# Building a minibinder against an Agaricomycetes poly [ADP-ribose] polymerase

The surface covered here is a patch of the target where exposed aromatic side chains sit among charged ones. A short helix carrying both acidic and basic residues leads into a loop rich in tryptophan and histidine, and neighboring loops add more charge around the edge. The target is a poly [ADP-ribose] polymerase from Agaricomycetes, possibly a single domain of it, and the binder is a 90-residue helical minibinder. Every structure and every outcome below was computed from modeled complexes of the two proteins; none was measured.

Target sequence: MSRQQVKARVGDCAEQYLFHGTRRACHIGDDNNNLNPCNNPDCFFCSILKCSFSMAHVGAHEMFGKGIYTSSCSSKADGYVWNWHMHSHKHTMFLSNVVTGRVQPLYTPDQNRTAPDSGFDSTEGMTTANGGSVQYPETIVYREDAILPSVVVVYTRQQK

Starting binder sequence: MSDAERLLRAIDALAEEGVSDEERARRLDAARDALEDIDPPKDRKALEEFEKRLKAYVKKLEEAGADPDYIQEVKRVLKVAEAMLEALKQ

This is the structural model for those sequences.
Amino acid sequence: MSRQQVKARVGDCAEQYLFHGTRRACHIGDDNNNLNPCNNPDCFFCSILKCSFSMAHVGAHEMFGKGIYTSSCSSKADGYVWNWHMHSHKHTMFLSNVVTGRVQPLYTPDQNRTAPDSGFDSTEGMTTANGGSVQYPETIVYREDAILPSVVVVYTRQQK
Amino acid sequence: MSDAERLLRAIDALAEEGVSDEERARRLDAARDALEDIDPPKDRKALEEFEKRLKAYVKKLEEAGADPDYIQEVKRVLKVAEAMLEALKQ
Repeated sequence: MSRQQVKARVGDCAEQYLFHGTRRACHIGDDNNNLNPCNNPDCFFCSILKCSFSMAHVGAHEMFGKGIYTSSCSSKADGYVWNWHMHSHKHTMFLSNVVTGRVQPLYTPDQNRTAPDSGFDSTEGMTTANGGSVQYPETIVYREDAILPSVVVVYTRQQK
Repeated sequence: MSDAERLLRAIDALAEEGVSDEERARRLDAARDALEDIDPPKDRKALEEFEKRLKAYVKKLEEAGADPDYIQEVKRVLKVAEAMLEALKQ
């Protein structure tokens, strides 16, 4: 079996592996008979697998504006994951390579933002422990070429 | 219990006062699961009522000055319900 994944090293550059949740509208990942990306335009998961990330699928007016949201915490990314018009007890998300560069800290919501301030490459929503407004850290990029899908995570949600 | 009944019970449980932040997060997860399981054409009435109650819940949270991060999580669920209902109008 050949290596299929880009291996990253912590601290090699301003890059990180961060979780990203999105909409899935097919059964990709549910078992070994469901490994091919679909062609449904409503399946953002498969669009990312085939064509990488696109600003066309980002939601408007999230807490830190129109960008691609990631987190070091998978439970935060899970909040963006939806099985759309299909039933499955399994869910999927990406662990993505994110070029964060110079990170702008954001302490309060800024829903109209479309880019980092001049001199920065990405933003980070700071946690309440660090004087910010989110429970879990979020990293936002505003350019589709700043993020690549790397690993598919298949999981089930558990009640506690 | 039907999927429709589970959906409406989930929003009622989410709106209960006096629950811990951890329990509230679990209930939001349950509401998301319930919403994923319905069939919008079949369960349209329940979906309409869910969206109505969830809108009221968001307004209540905003008026109470609740955690903005939590409010945004609830709004993401509301946007999905709204999209499902909008698709039915086509």

Two binder helices made most of the starting interface. From helix 2, Arg32 paired with the target's Asp78, Leu35 packed against Trp82, and Asp33 and Glu36 formed salt bridges with Arg157. From helix 4, Asp69 and Glu73 paired with Lys76, Arg76 paired with Glu62, and Val77, Val80, Ala83 and Met84 lay along Trp82 and Trp84. Each round below changed the parent, meaning the best design up to that point.

## Round 1: A83E

Ala83 sat near the end of helix 4, where its small side chain packed against the target's Trp84. The substitution put a longer, acidic side chain there. Predicted affinity rose, and A83E was carried forward into the parent. Glu83 kept the packing on Trp84 and added a salt bridge with the target's Arg23. That new pairing of opposite charges is the likely reason.

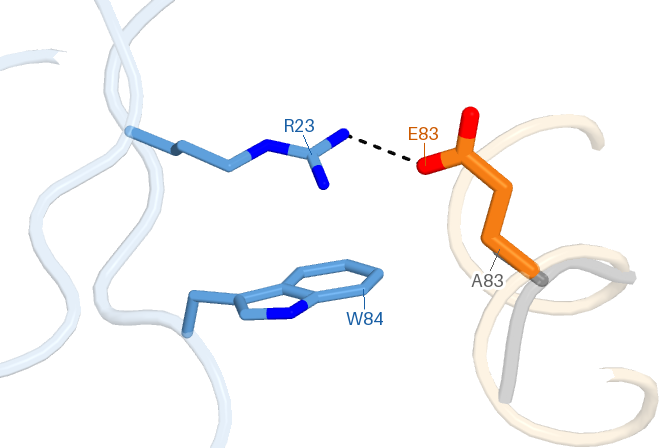
A83E in close-up, with the old binder side chain in gray, the new one in orange, and target residues Arg23 and Trp84 in blue. Dashes in these pictures mark polar contacts in a single prediction; the text counts only contacts that most of the models share.

## Round 2: R32L

Arg32, on helix 2, formed a salt bridge with the target's Asp78, hydrogen-bonded to that residue's backbone, and packed on Trp82. It also lay near Arg157, a like charge. Leucine removed the charge but kept some nonpolar bulk. The design was predicted to bind far more weakly, so the parent stayed as it was. Leu32 still packed on Trp82, but nothing replaced the pairing with Asp78, and that loss probably mattered most.

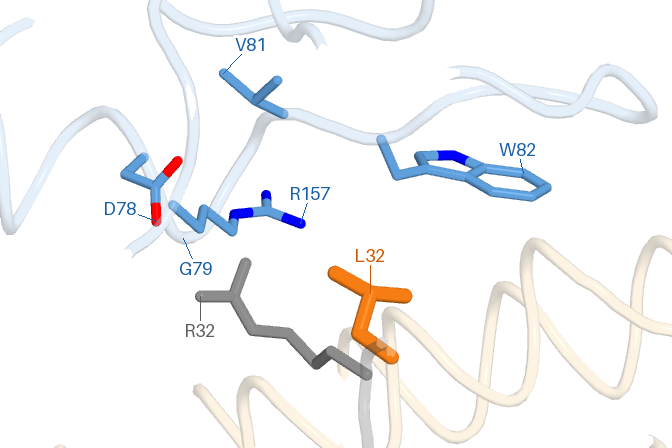
R32L in close-up, with target residues Asp78, Gly79, Val81, Trp82 and Arg157.

## Round 3: L35F

One helical turn along from Arg32, Leu35 packed on the target's Trp82. This round exchanged it for phenylalanine, which is larger and aromatic. The substitution was predicted to strengthen binding and joined A83E in the parent. Phe35 reached Trp82, Trp84 and His85, and its backbone hydrogen-bonded to His85. Arg32 also gained packing on Gly79 and a hydrogen bond to the backbone of Val81. A broad aromatic side chain plausibly suits this aromatic part of the target better than leucine does.

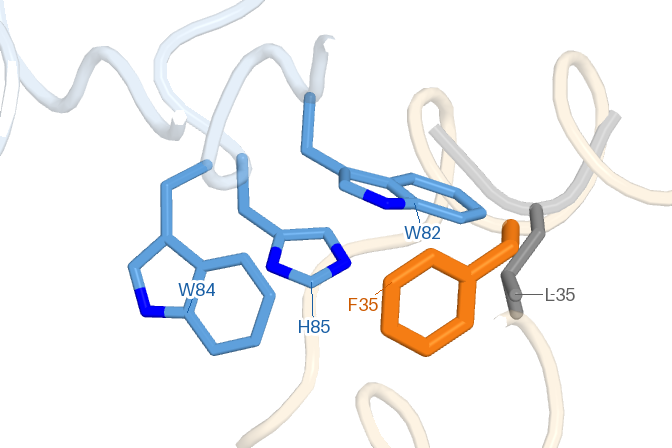
L35F in close-up, with target residues Trp82, Trp84 and His85.

## Round 4: R32E

Position 32 came up again, now with its arginine touching Asp78, Gly79, Val81 and Trp82. Glutamate reversed the charge. By the score the result was far inferior, and the parent was kept. Glu32 made only slight contact with Trp82 and formed no salt bridge with nearby Arg157. The probable cause is an acidic side chain placed where the target presents an acid of its own, Asp78.

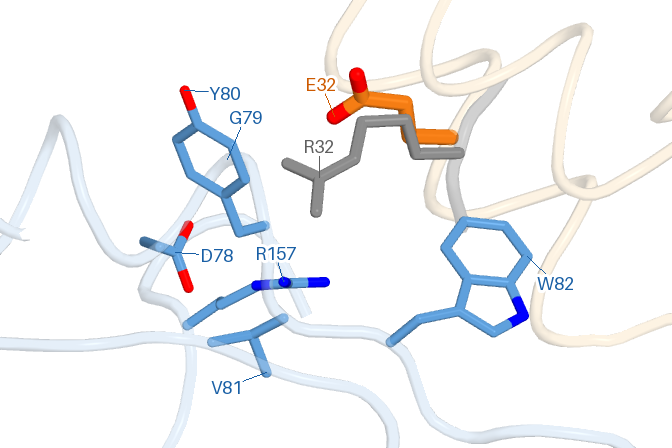
R32E in close-up, with target residues Asp78, Gly79, Tyr80, Val81, Trp82 and Arg157.

## Round 5: E83Y

Glu83, introduced in the first round, held a salt bridge with the target's Arg23. Tyrosine offered an aromatic ring in place of the charge. Predicted affinity fell, and Glu83 was retained. Tyr83 packed on Trp84 but had no contact with Arg23, while Phe35 lost its own packing on Trp84. The extra aromatic contact apparently did not make up for the missing charge pair.

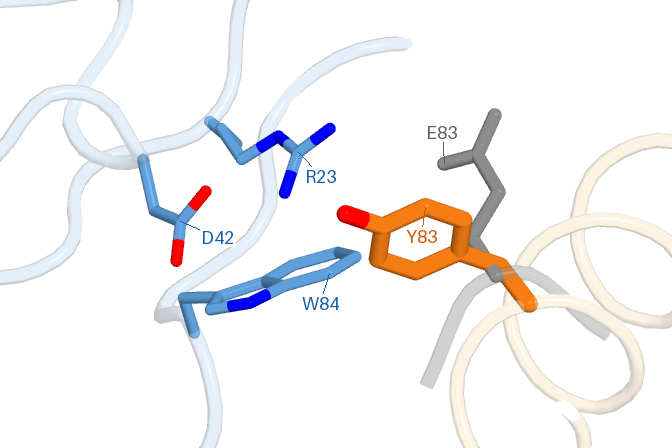
E83Y in close-up, with target residues Arg23, Asp42 and Trp84.

## Round 6: I38M

Ile38 lay in the loop after helix 2, and its backbone hydrogen-bonded to the target's His87. Methionine is also nonpolar, but more flexible. The score barely moved, and the parent went on unchanged. Met38 packed on His85, while the backbone hydrogen bond to His87 no longer appeared. One modest contact seems to have been traded for another.

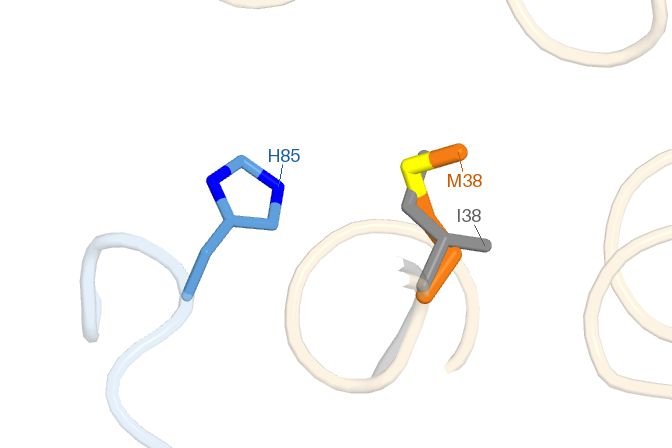
I38M in close-up, with target residue His85.

## Round 7: R32V

Here Arg32, with its salt bridge to Asp78 and its packing on Gly79 and Trp82, gave way to valine, which is short, branched and uncharged. The substitution was predicted to weaken binding severely and was not kept. Val32 touched only Trp82, and Phe35 lost its contacts with Trp84 and His85. As with leucine, the nonpolar contact survived but the charge pairing did not.

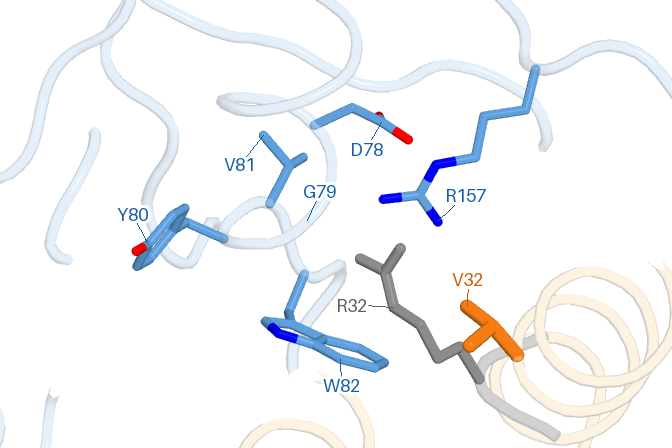
R32V in close-up, with target residues Asp78, Gly79, Tyr80, Val81, Trp82 and Arg157.

## Round 8: V80I

Val80, in the middle of the helix 4 contact surface, packed on both Trp82 and Trp84 of the target. Isoleucine enlarged it slightly without changing its character. Predicted affinity was essentially level, so the parent stood. Ile80 packed on the same two tryptophans, though Phe35 no longer packed on Trp84. Two such similar nonpolar side chains would be expected to serve about equally well.

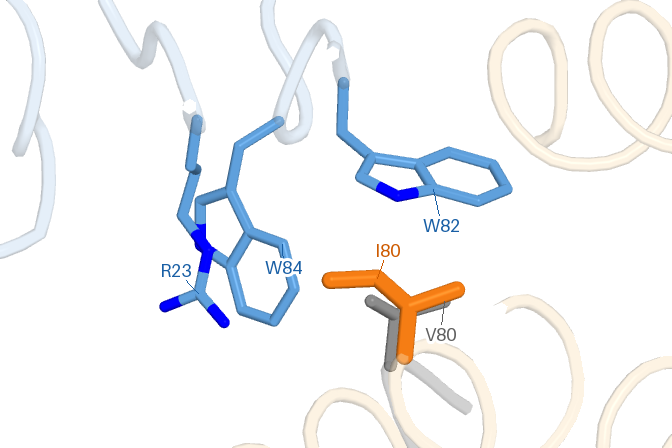
V80I in close-up, with target residues Arg23, Trp82 and Trp84.

## Round 9: R32F

Phenylalanine was next at position 32, replacing the arginine that bridged to Asp78 and packed on Trp82. It offered a ring to an aromatic neighbor. The model predicted much weaker binding, and Arg32 stayed. Phe32 did pack on Trp82, but it could not pair with Asp78. Asp33 also lost its salt bridge with Arg157. Aromatic bulk evidently could not stand in for positive charge here.

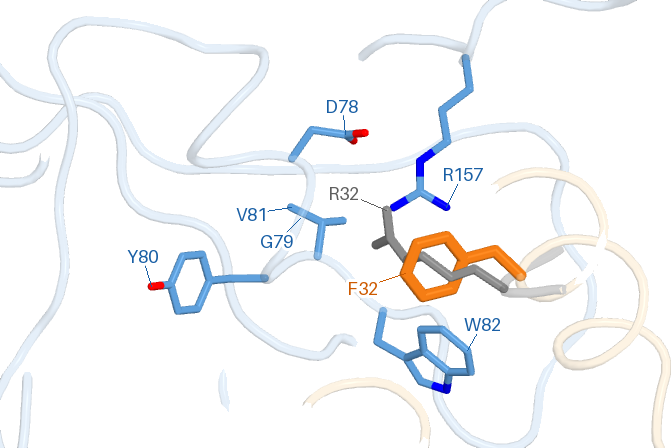
R32F in close-up, with target residues Asp78, Gly79, Tyr80, Val81, Trp82 and Arg157.

## Round 10: M84H

Met84, near the end of helix 4, packed on the target's Trp84 and His85. Histidine is aromatic too, but more polar. The variant was inferior by the score and was set aside. His84 still touched both target residues, whereas Phe35 lost its packing on them and its backbone hydrogen bond to His85. The more polar side chain may be a poorer fit for this patch, though its own contacts do not show why.

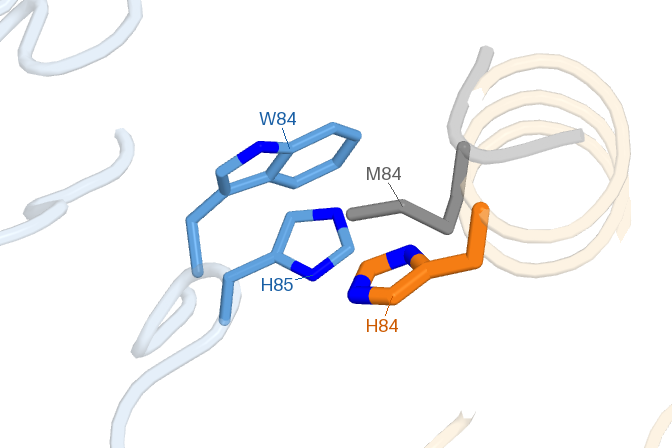
M84H in close-up, with target residues Trp84 and His85.

## Round 11: D3R and D69E

This round combined two substitutions. Asp3, on helix 1, had no steady contact with the target. Asp69, on helix 4, formed a salt bridge with Lys76, packed on Val134 and hydrogen-bonded to the backbone of Gln135. The pair was predicted to bind more tightly, and both changes entered the parent. Arg3 packed on and hydrogen-bonded to His87. Glu69 kept all the contacts of Asp69 and added packing on Met63, perhaps because its side chain is longer. Since the two were tried together, the gain cannot be assigned to either.

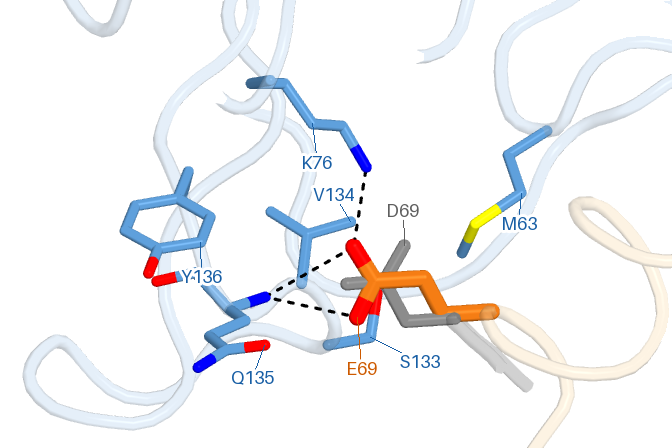
D69E in close-up, with target residues Met63, Lys76, Ser133, Val134, Gln135 and Tyr136.

## Round 12: R32D

Aspartate, shorter than glutamate but equally acidic, took the place of Arg32 and its salt bridge with Asp78. Predicted affinity dropped sharply, and the parent was unchanged. Asp32 packed on Trp82 but made no salt bridge, and Asp33 lost its own with Arg157. An acid facing Asp78 is again the likely problem.

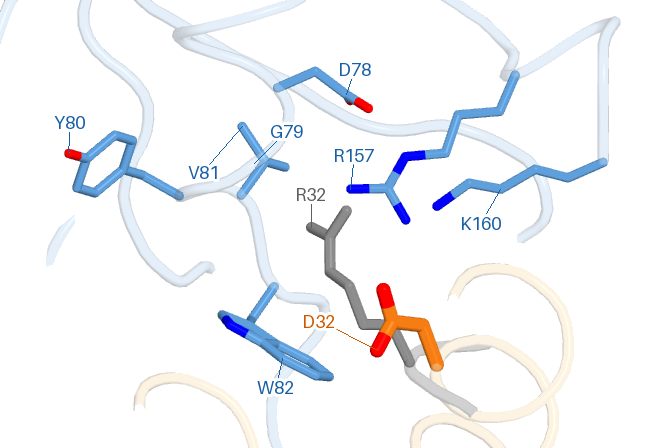
R32D in close-up, with target residues Asp78, Gly79, Tyr80, Val81, Trp82, Arg157 and Lys160.

## Round 13: M84Q

Glutamine has roughly the length of methionine but is polar. It replaced Met84, which packed on Trp84 and His85. The substitution was predicted to weaken binding by a wide margin, and Met84 remained. Gln84 touched the same two residues, so its direct contacts do not account for the size of the drop. Elsewhere, Phe35 lost contact with Trp84 and Asp33 lost its salt bridge with Arg157. Greater polarity beside a tryptophan is a possible cause.

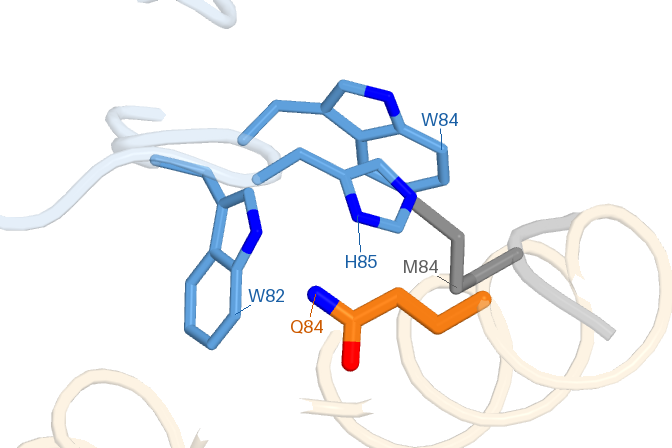
M84Q in close-up, with target residues Trp82, Trp84 and His85.

## Round 14: E69K

Glu69 paired with the target's Lys76 and packed on Met63 and Val134. Lysine reversed its charge. The result was far inferior by the score, and Glu69 was kept. Lys69 packed only on Gln135. Placing a positive charge near Lys76, where an opposite charge had been, probably explains much of the loss.

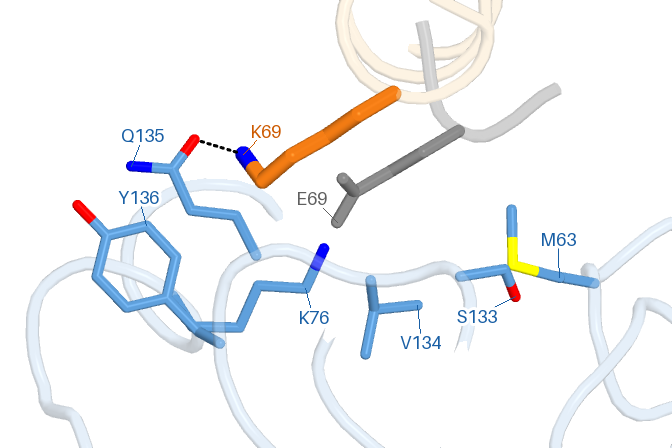
E69K in close-up, with target residues Met63, Lys76, Ser133, Val134, Gln135 and Tyr136.

## Round 15: F35L

This substitution returned position 35 to leucine, within a parent that now carried the other accepted changes. Phe35 had been packing on Trp82, Trp84 and His85. The variant was predicted to bind more weakly, and phenylalanine stayed. Leu35 reached only Trp82, and Arg32 lost its contacts with Gly79 and Val81. The smaller, non-aromatic side chain likely covered too little of the patch.

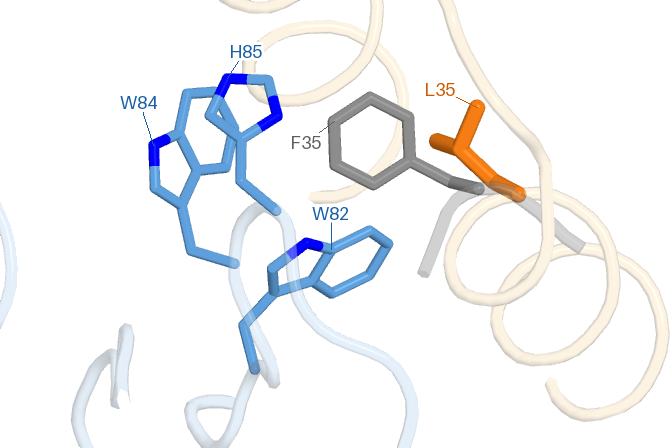
F35L in close-up, with target residues Trp82, Trp84 and His85.

## Round 16: E69R and E83K

Two acidic residues on helix 4 became basic together: Glu69, which paired with Lys76, and Glu83, which paired with Arg23. Predicted affinity fell steeply, and neither change was kept. The model did not settle on a dependable placement for either new side chain, so there are no contacts to interpret. Both changes set a positive charge near a basic target residue, which may have contributed, but their separate effects are unknown.

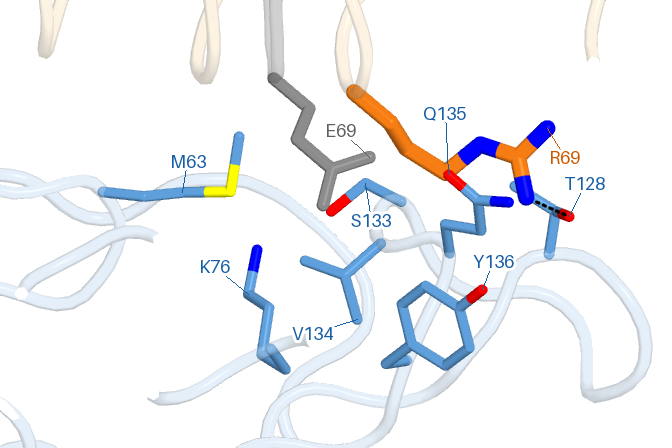
E69R in close-up, with target residues Met63, Lys76, Thr128, Ser133, Val134, Gln135 and Tyr136.

## The final design

The best design overall was the parent left after Round 11, carrying D3R, L35F, D69E and A83E. It was predicted to bind far more tightly than the starting design.

Final binder sequence: MSRAERLLRAIDALAEEGVSDEERARRLDAARDAFEDIDPPKDRKALEEFEKRLKAYVKKLEEAGADPEYIQEVKRVLKVAEEMLEALKQ

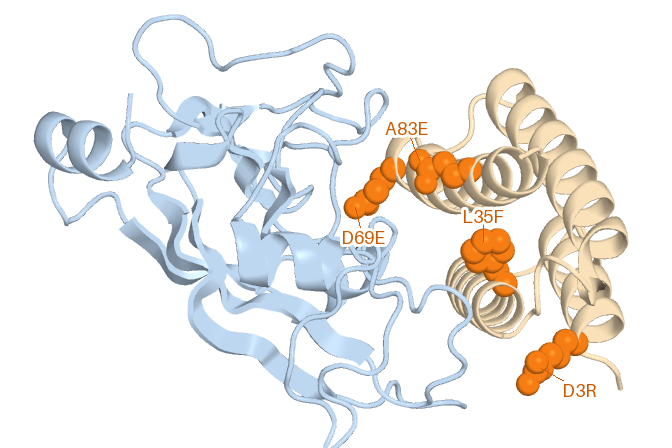
The whole final complex, with the target in pale blue, the binder in pale orange, and the side chains that differ from the start shown as orange spheres.

## What this target wants from a binder

The predictions favor a binder that matches charge around the rim of the patch and lays nonpolar side chains over its tryptophans. Position 32 gave the most consistent signal. Arginine suits it, facing Asp78, and every replacement tried, whether nonpolar, aromatic or acidic, was predicted to be much worse.

Position 35 favors phenylalanine over leucine, a preference seen in both directions, against Trp82, Trp84 and His85. Position 84 favors methionine over the more polar histidine and glutamine. Positions 80 and 38 tolerated a swap between similar nonpolar side chains, so little was gained there.

On helix 4, position 83 favors glutamate, near Arg23, over alanine or tyrosine. Position 69 favors an acid near Lys76, and lysine there was predicted to be very costly. Whether glutamate improves on aspartate at 69, and whether Arg3 helps by reaching His87, remains open, because those changes were tested only together.

What to avoid follows from this: acidic or uncharged side chains opposite Asp78, basic ones beside Lys76, and polar replacements for Met84. Basic residues near Arg23 also look unpromising, though that was tried only alongside a second change.